The target is a putative TetR family transcriptional regulator from Gordonia.

Target sequence: MNQGLLENVPPQTATRDRLLQCAEELFATASYDTVSVRAICAAADANVAAVHYHFGTKEDLVVALLDERLVPRWRRALDSLTPTTPVPQVVDALLAPFTEAQSEELGRTHLHLLARLIADAPRTRRPGGWTSLRDWSATLPDLDEKTARTRWALAFDLILTVFGRADRAPLSPDALGALRSFVIAGLTAPA

Starting binder: MSEEERLEEARRKLRELEEEFRAAKERARREGRNPLYVAFLEYLFARYYYSILERVEERERRRR

Folding the sequences together gives this model.
């Protein structure tokens, strides 16, 4: 099984794994809002407090599920990038796992869950102390850090919006090509 | 869950995420890997928890 990045969460247990599996199956066949914590516990043959104990909220369970089942799709592609990787290849490494996930039923479920998790989470007025966009600014070495961070923020927001729509069909080749070209042009435009 | 409980939970989760991502980036550096994968995950998950904090703070401001 793929293991997510969040290694400081409590060790996996048989019950924790059953809860994630049952939740994934329920989310694949029912709308996000109709899948209750109680239904997940019942499907996993666990007591009613099990989700709270192992995860916290329903949303915390979804974060754990995506960390274990969706996010690993990016590991190999992003780990292979170097300081000299051309921007189009950086963009392709970012986009390919989205298109791969969208071509699969469970992958579409994972992308829908991601979209629901962040649906009311536009760029916040108070960006935290997180340095994720600082790290990504290194992929645009011809720009100052602030400009590069801003462009990546716009690019990530667009990509997440496009792939997070409640659309059961994958993007057409034309739509994917347009998204790719738009993102590359935006990232590489003159300063 | 009350609004204040949700706020404290979101703060707790953000502190946990910050520590997890800091440790993961350090591991990547020691292993000669770039930080982009970790940073991508950081962006995805921290964004959710920051949105909770912002909504609570906005409600507090309106009450004043």
């Amino acid at each position: 099984m793929n293991q997510g990045l969040l290694e400081n969460v409590p060790p996996q247990t048989a019950t924790r794994d059953r809860l994630l599996q049952c939740a994934e199956e329920l989310f694949a066949t029912a709308s996000y809002d109709t899948v209750s914590v109680r239904a997940i516990c019942a499907a996993a043959d666990a007591n009613v407090a099990a989700v709270h104990y192992h995860f916290g909220t329903k949303e915390d369970l979804v974060v754990a599920l995506l960390d274990e089942r969706l996010v690993p799709r990016w590991r190999r592609a992003l780990d292979s990038l170097t300081p000299t990787t051309p921007v189009p290849q950086v963009v392709d490494a970012l986009l390919a796992p989205f298109t791969e996930a969208q071509s699969e039923e469970l992958g579409r479920t994972h992308l829908h869950l991601l979209a629901r998790l962040i649906a009311d989470a536009p760029r916040t007025r108070r960006p935290g102390g997180w340095t994720s966009l600082r790290d990504w600014s290194a992929t645009l070495p011809d720009l100052d850090e602030k400009t590069a961070r801003t462009r990546w923020a716009l690019a990530f927001d667009l990509i997440l919006t496009v792939f997070g729509r409640a659309d059961r069909a994958p993007l057409s080749p034309d739509a994917l090509g347009a998204l790719r070209s738009f993102v590359i042009a935006g990232l590489t435009a003159p300063a | 869950m009350s609004e204040e409980e949700r706020l404290e939970e979101a703060r707790r989760k953000l502190r946990e995420l910050e520590e997890e991502f800091r440790a993961a980036k350090e591991r990547a550096r020691r292993e000669g890997r770039n930080p982009l994968y970790v940073a991508f995950l950081e962006y995805l998950f921290a964004r959710y928890y920051y949105s909770i904090l912002e909504r609570v703070e906005e409600r507090e401001r309106r009450r004043r």

All structures and changes in binding described here are computed predictions, with none measured in the lab.

The first candidate's edits, Phe40Glu, Phe45Trp and Arg47Lys, leave a much weaker predicted binder. No reliable complex emerges. In the starting design, binder Phe40 sits among the target's Trp74, Leu78, Leu94, Phe98, Trp136 and Phe156, where burying a carboxylate would probably be costly. Binder Phe45 covers target Val63 and Val71, and binder Arg47 pairs with target Asp157, so those edits may also contribute.

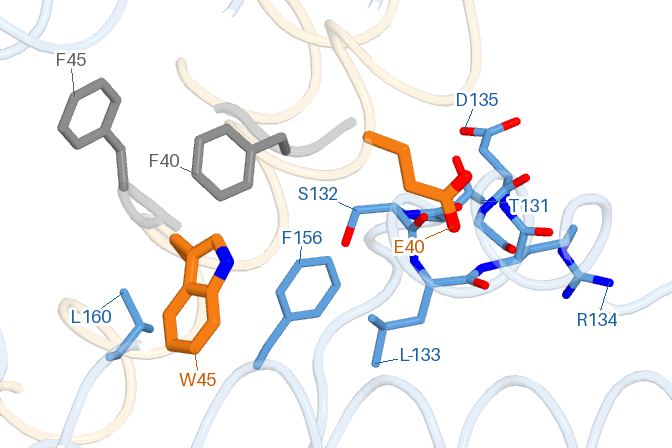
Phe45Trp and Phe40Glu, laid onto the earlier design's pose near target Leu133, Trp136 and Phe156, with old side chains gray, new ones orange and target residues blue. Throughout, dashed lines are the polar contacts of just the one model drawn; some don't hold up in repeat predictions, and the text doesn't count them.

Glu18Asp, Asn34Arg and Glu42Asp likely make the binder far looser than the incumbent, still the starting design. Its placement becomes uncertain. Binder Asn34, in the loop between the helices, hydrogen-bonds to the backbone of target Leu78 and Leu81, a close fit that a long arginine may not reproduce. Binder Glu42 rests on target Ser132, while Glu18 has no lasting contact.

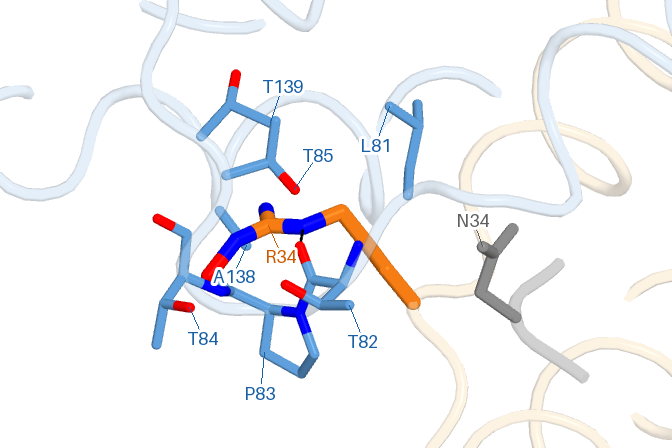
Asn34Arg beside target Leu81, Thr82 and Pro83.

Following Glu20Gln, Tyr37Gln and Ala39His, the binder is predicted to bind much more weakly. Its Tyr37 lay against target Val71, Trp74, Arg75 and Leu78; the glutamine instead hydrogen-bonds to target Asp79. Binder position 39 moves from target Ser132 and Asp135 to the ring's former patch, and position 20 leaves the target's N-terminal segment. The binder appears to shift, perhaps because histidine is too large for the alanine's site.

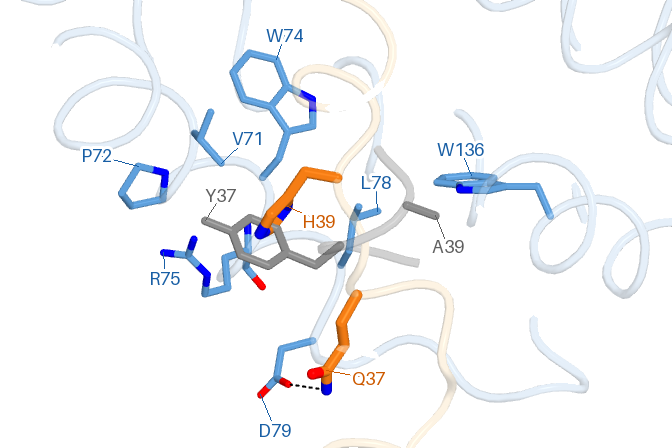
Tyr37Gln and Ala39His with target Val71, Trp74, Arg75 and Asp79.

Arg27Glu, Pro35Asn and Ala46Val leave a binder predicted to be about as good, and the incumbent stays. Binder position 27 gives up its salt bridge to target Glu7. At the start of the second helix, Asn35 keeps the proline's contact with target Asp135 and adds a hydrogen bond. Binder Val46, like the alanine, finds no steady partner. The changes may be minor or may offset one another.

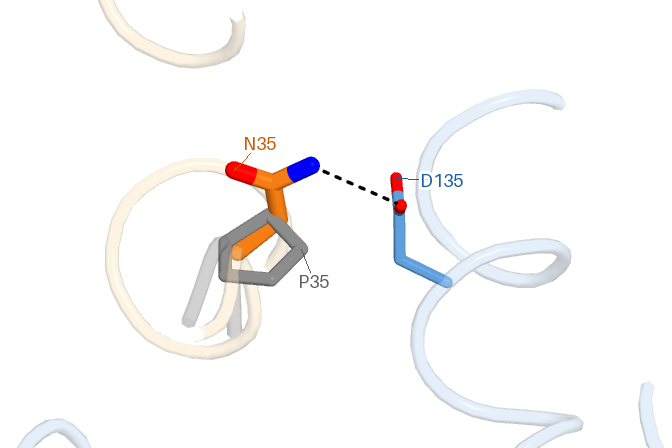
Pro35Asn next to target Asp135.

Phe21Leu, Tyr37Leu and Glu42Ala likely loosen binding considerably. Binder Leu21 loses the phenylalanine's hold on target Leu5 and Leu6. Binder Leu37 still meets target Trp74, Arg75 and Leu78 but no longer reaches Val71, and Ala42 only grazes target Ser132. Each side chain shrinks, so thinner packing is a plausible cause.

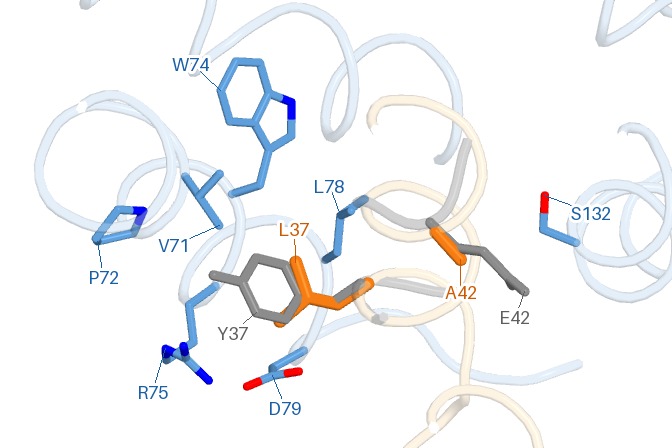
Tyr37Leu and Glu42Ala with target Val71, Trp74, Leu78 and Ser132.

Following Leu14Met, Glu20Asp and Arg61Leu, the binder is expected to bind about as strongly as before, and the incumbent is retained. The shorter Asp20 loses the glutamate's contacts with target Leu6, Glu7 and Asn8, which suggests that the first helix's grip there is dispensable. There may be compensation, however: binder Met14 reaches target Trp130, and Leu61 removes a positive charge near target Arg125.

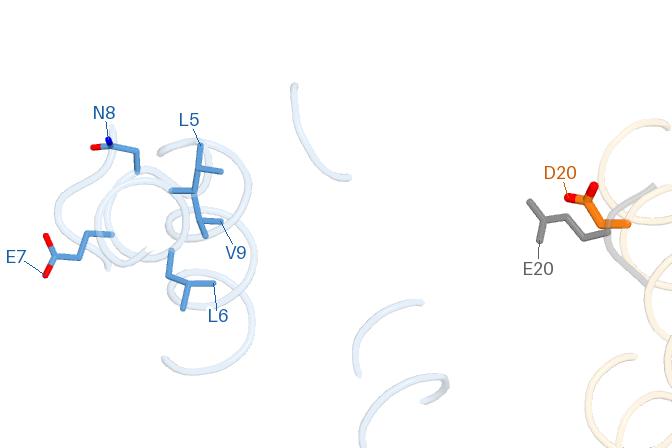
Glu20Asp beside target Leu6, Glu7 and Asn8.

Ala24Ile, Tyr37Trp and Tyr48Asp leave a far weaker predicted binder. It has no dependable docking position. Binder Ala24 touches target Leu5, and enlarging it or Tyr37 could cause crowding. Binder Tyr48 lies against target Glu59 and Leu117, so aspartate would replace a broad packing surface with a negative charge near another.

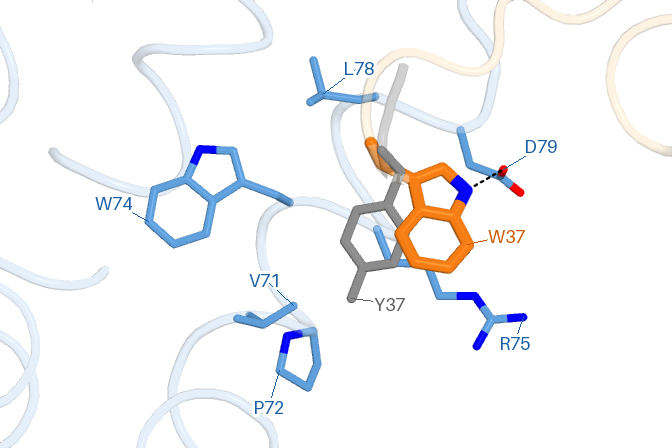
Tyr37Trp with target Val71, Trp74, Arg75 and Leu78.

Leu7Arg, Leu36Arg and Tyr49Arg likely make the binder much looser than the incumbent. Again the model cannot place it with confidence. Binder Leu36 nestles against target Leu81, Trp136 and Thr139, a largely nonpolar site that probably suits a charge poorly. The edits also remove binder Tyr49, which bonds to target Asp60 and touches Val63; binder Leu7 has no steady partner.

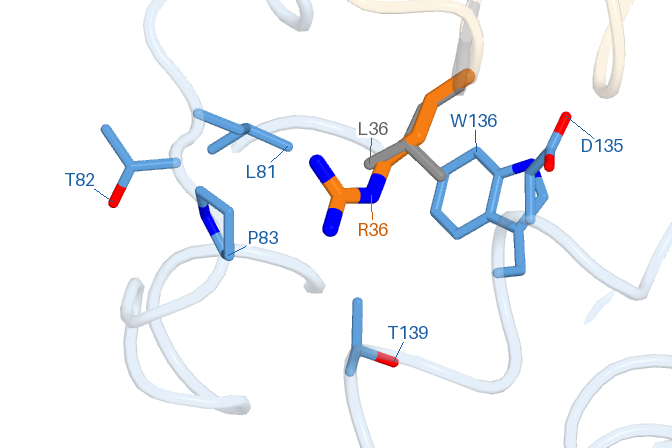
Leu36Arg near target Leu81, Trp136 and Thr139.

Following Leu36Tyr, Ala46Gln and Ile52Arg, the binder is predicted to bind more strongly, and this candidate becomes the incumbent. Binder Tyr36 keeps the leucine's partners with a larger ring. Two previously idle positions on the second helix join in: Gln46 lies on target Trp130 and hydrogen-bonds to Thr131, and Arg52 forms a salt bridge with target Asp60. These additions plausibly explain the gain, though their shares are unknown. Some first-helix contacts with the target's N-terminal segment disappear.

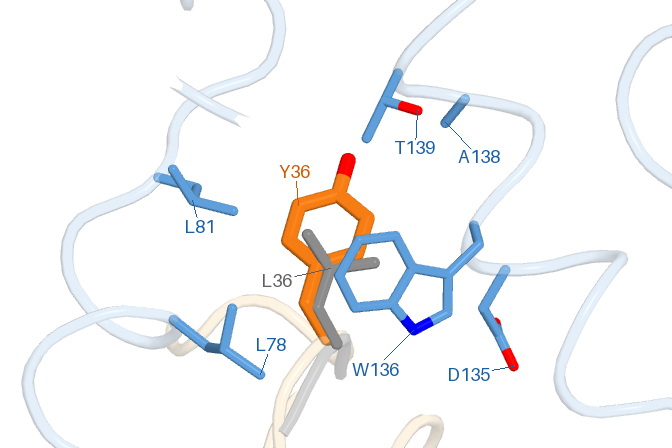
Leu36Tyr with target Leu81, Trp136 and Thr139.

Tyr36Arg, Tyr37Ile and Tyr48Phe leave a binder predicted to be much weaker than the new incumbent. No convincing complex forms. Arginine again faces the site lined by target Leu81 and Trp136, adding to the suspicion that charge is unwelcome there. The binder also loses the ring that covers target Val71 and Trp74, and the Tyr48 hydroxyl that now bonds to target Glu59.

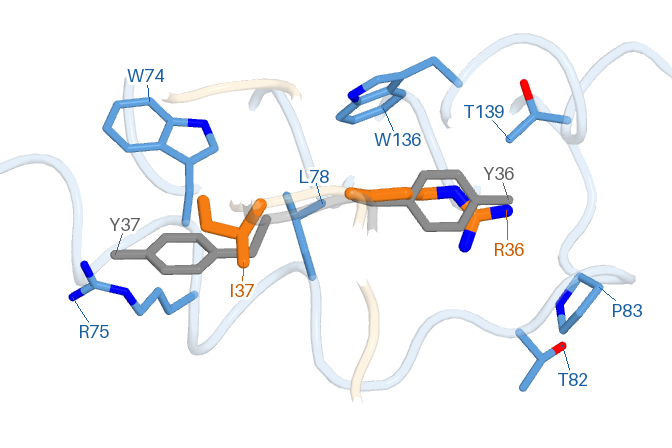
Tyr36Arg and Tyr37Ile with target Trp74, Leu78 and Trp136.

Glu42Ala, Tyr49His and Glu58Asp likely make the binder looser than the incumbent. Binder Ala42 cannot make the glutamate's hydrogen bond to target Thr131, and Asp58 loses a salt bridge to target Arg123. Binder His49 has no steady contact, though the tyrosine only brushed target Asp60 and Val63. Removing the negative charge near target Asp135 evidently does not make up for these losses.

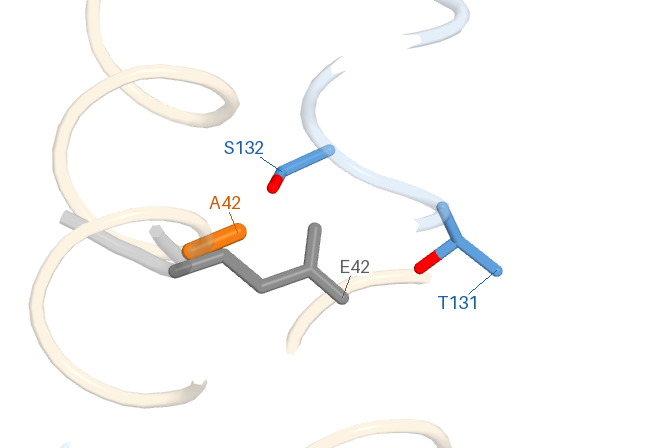
Glu42Ala beside target Thr131 and Ser132.

Following Arg33Leu, Asn34Met and Tyr48Leu, predicted binding is far weaker. The binder's position is unresolved. Its Leu33 would relieve a like-charge pairing with target Arg75, but Met34 lacks the amide that bonds to the backbone of target Leu78, Asp79 and Leu81. Binder Leu48 gives up the hydroxyl that meets target Glu59. With another Asn34 replacement faring badly, the loop's hydrogen bonds are a reasonable suspect.

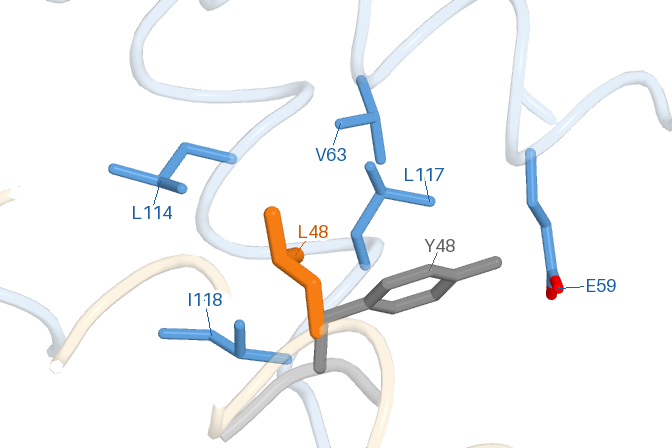
Tyr48Leu among target Glu59, Val63, Leu117 and Ile118.

Tyr37Phe, Gln46Ala and Tyr48Ser leave a much weaker binder in the prediction. Binder Phe37 keeps most of the tyrosine's packing. Ala46, however, loses target Trp130 and Thr131, while Ser48 retains target Leu117 but not Glu59 or Val63. Binder Tyr50 also comes away from target Arg125 and Trp130. The contacts point toward the two truncations.

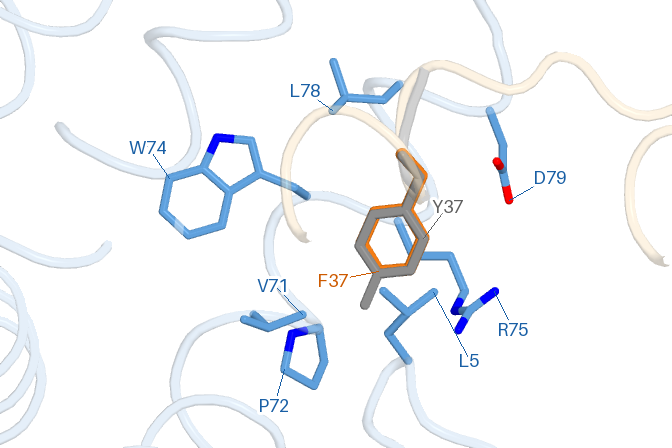
Tyr37Phe with target Leu5, Val71, Trp74 and Leu78.

Tyr36Phe, Glu42Leu and Tyr43Leu likely make the binder far looser. Binder Phe36 packs like the tyrosine, although its backbone hydrogen bond to target Trp136 is gone. Binder Leu42 cannot bond to target Thr131, and Leu43 keeps target Leu133 and Phe156 but loses Trp130 and the bond to Asp157. Binder Gln46 also leaves Trp130, suggesting a broader loss of grip on this target loop.

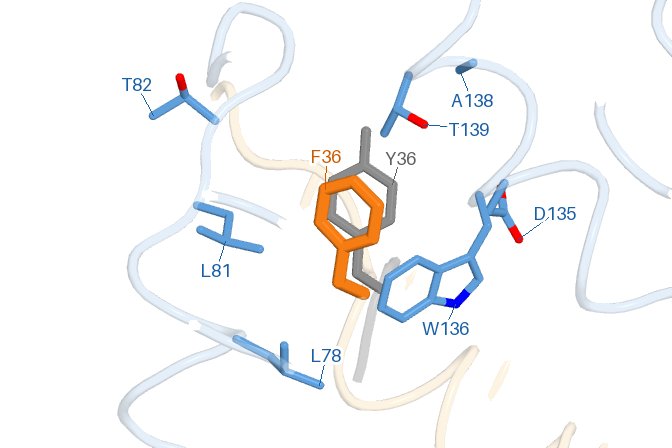
Tyr36Phe with target Leu81, Trp136 and Thr139.

Following Tyr37Phe, Phe45Lys and Tyr48Ile, the binder is predicted to bind more strongly, and this candidate takes over as incumbent. Binder Phe37 keeps the main aromatic contacts, so the hydroxyl appears unnecessary. Lys45 still packs on target Val63 and turns the phenylalanine's contact with target Asp67 into a salt bridge. Ile48 fits against target Val63, Leu117 and Ile118, while binder Arg52 takes over the interaction with target Glu59. A better match to this mixed acidic and nonpolar surface may explain the gain. Since Tyr37Phe also appears in a much weaker predicted binder, its companions seem decisive.

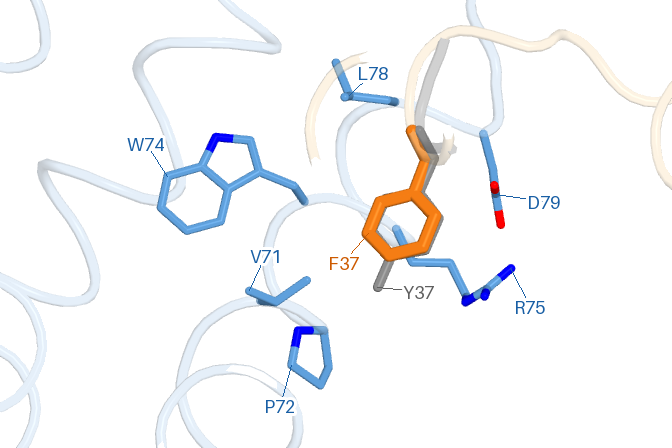
Tyr37Phe with target Val71, Trp74, Arg75 and Leu78.

Phe40His, Arg47Lys and Tyr50Phe leave a far weaker predicted binder. The more polar His40 touches target Trp74 and Leu78 but loses Leu94, Trp136 and Phe156. Binder Lys47 preserves the salt bridge to target Asp157 without arginine's bond to the Ile118 backbone. Binder Phe50 keeps target Trp130 but trades Pro122 and Arg125 for Arg126. Poor filling of the hydrophobic pocket is a likely cause, though both candidates with a polar residue at 40 also carry Arg47Lys.

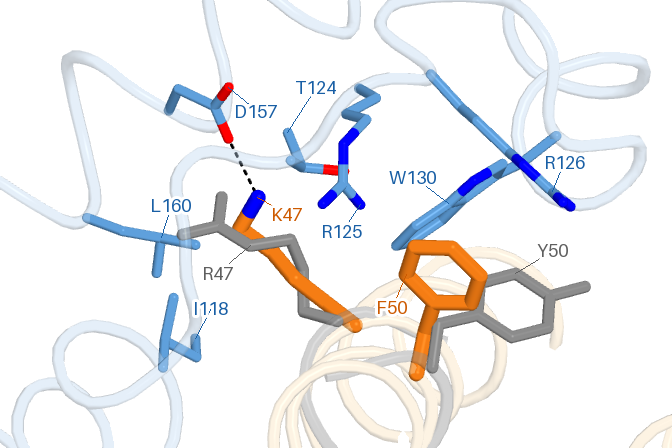
Arg47Lys and Tyr50Phe with target Ile118, Arg126, Trp130 and Asp157.

Pro35Gln, Tyr43Phe and Tyr50Met likely make the binder looser than the incumbent. Binder Gln35 still touches target Asp135, but Phe43 loses target Leu160 and Met50 loses target Arg125. The bond from binder Glu42 to target Thr131 also disappears. These modest losses may add up, but they do not single out an edit.

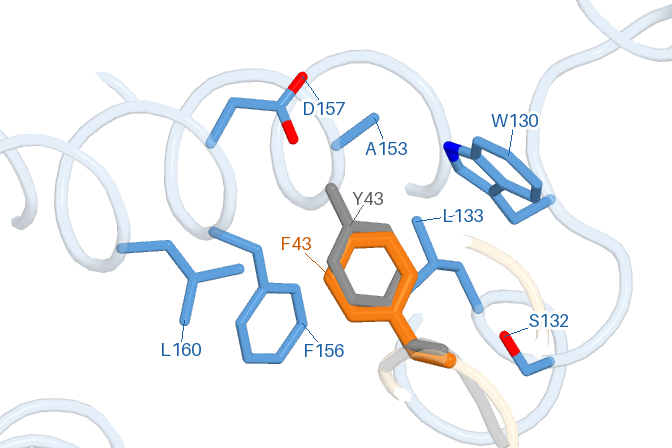
Tyr43Phe among target Trp130, Leu133, Phe156 and Leu160.

The best design overall carries Leu36Tyr, Tyr37Phe, Phe45Lys, Ala46Gln, Tyr48Ile and Ile52Arg. It is predicted to bind more strongly than the start, with a confidently modelled interface.

Final binder: MSEEERLEEARRKLRELEEEFRAAKERARREGRNPYFVAFLEYLKQRIYYSRLERVEERERRRR

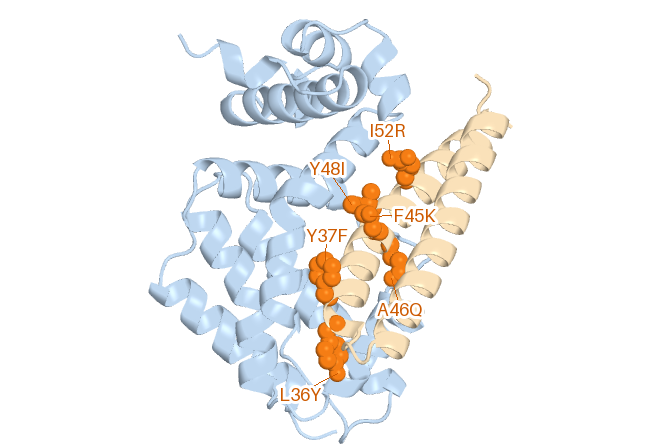
The whole final complex, with the target pale blue, the binder pale orange and side chains that differ from the start as orange spheres.

The predictions favor an interface carried by the binder's second helix and the loop before it, with little reliance on the target's N-terminal segment. Its core is aromatic: Tyr36 against target Leu81 and Trp136, Phe37 across target Val71 to Leu78, Phe40 in the pocket of target Trp74, Leu94, Trp136 and Phe156, and Tyr43 against target Trp130, Leu133 and Leu160. Further along, binder Ile48 supplies compact nonpolar packing on target Val63, Leu117 and Ile118, and Tyr50 covers target Pro122, Arg125 and Trp130.

Around that core, they favor long positive side chains facing the target's acids: binder Lys45 at Asp67, Arg47 at Asp157, and Arg52 at Glu59 and Asp60. They also favor keeping binder Asn34 for the target backbone around Leu78 to Leu81, and binder Glu42 and Gln46 for target Thr131 and Ser132.

Because edits come in groups, the cautions are inferences. The predictions argue against charge at binder position 36, polar residues at 40, bulk at 39, loss of the ring at 37 or 43, aspartate or serine at 48, and replacing Asn34, Glu42 or Arg47.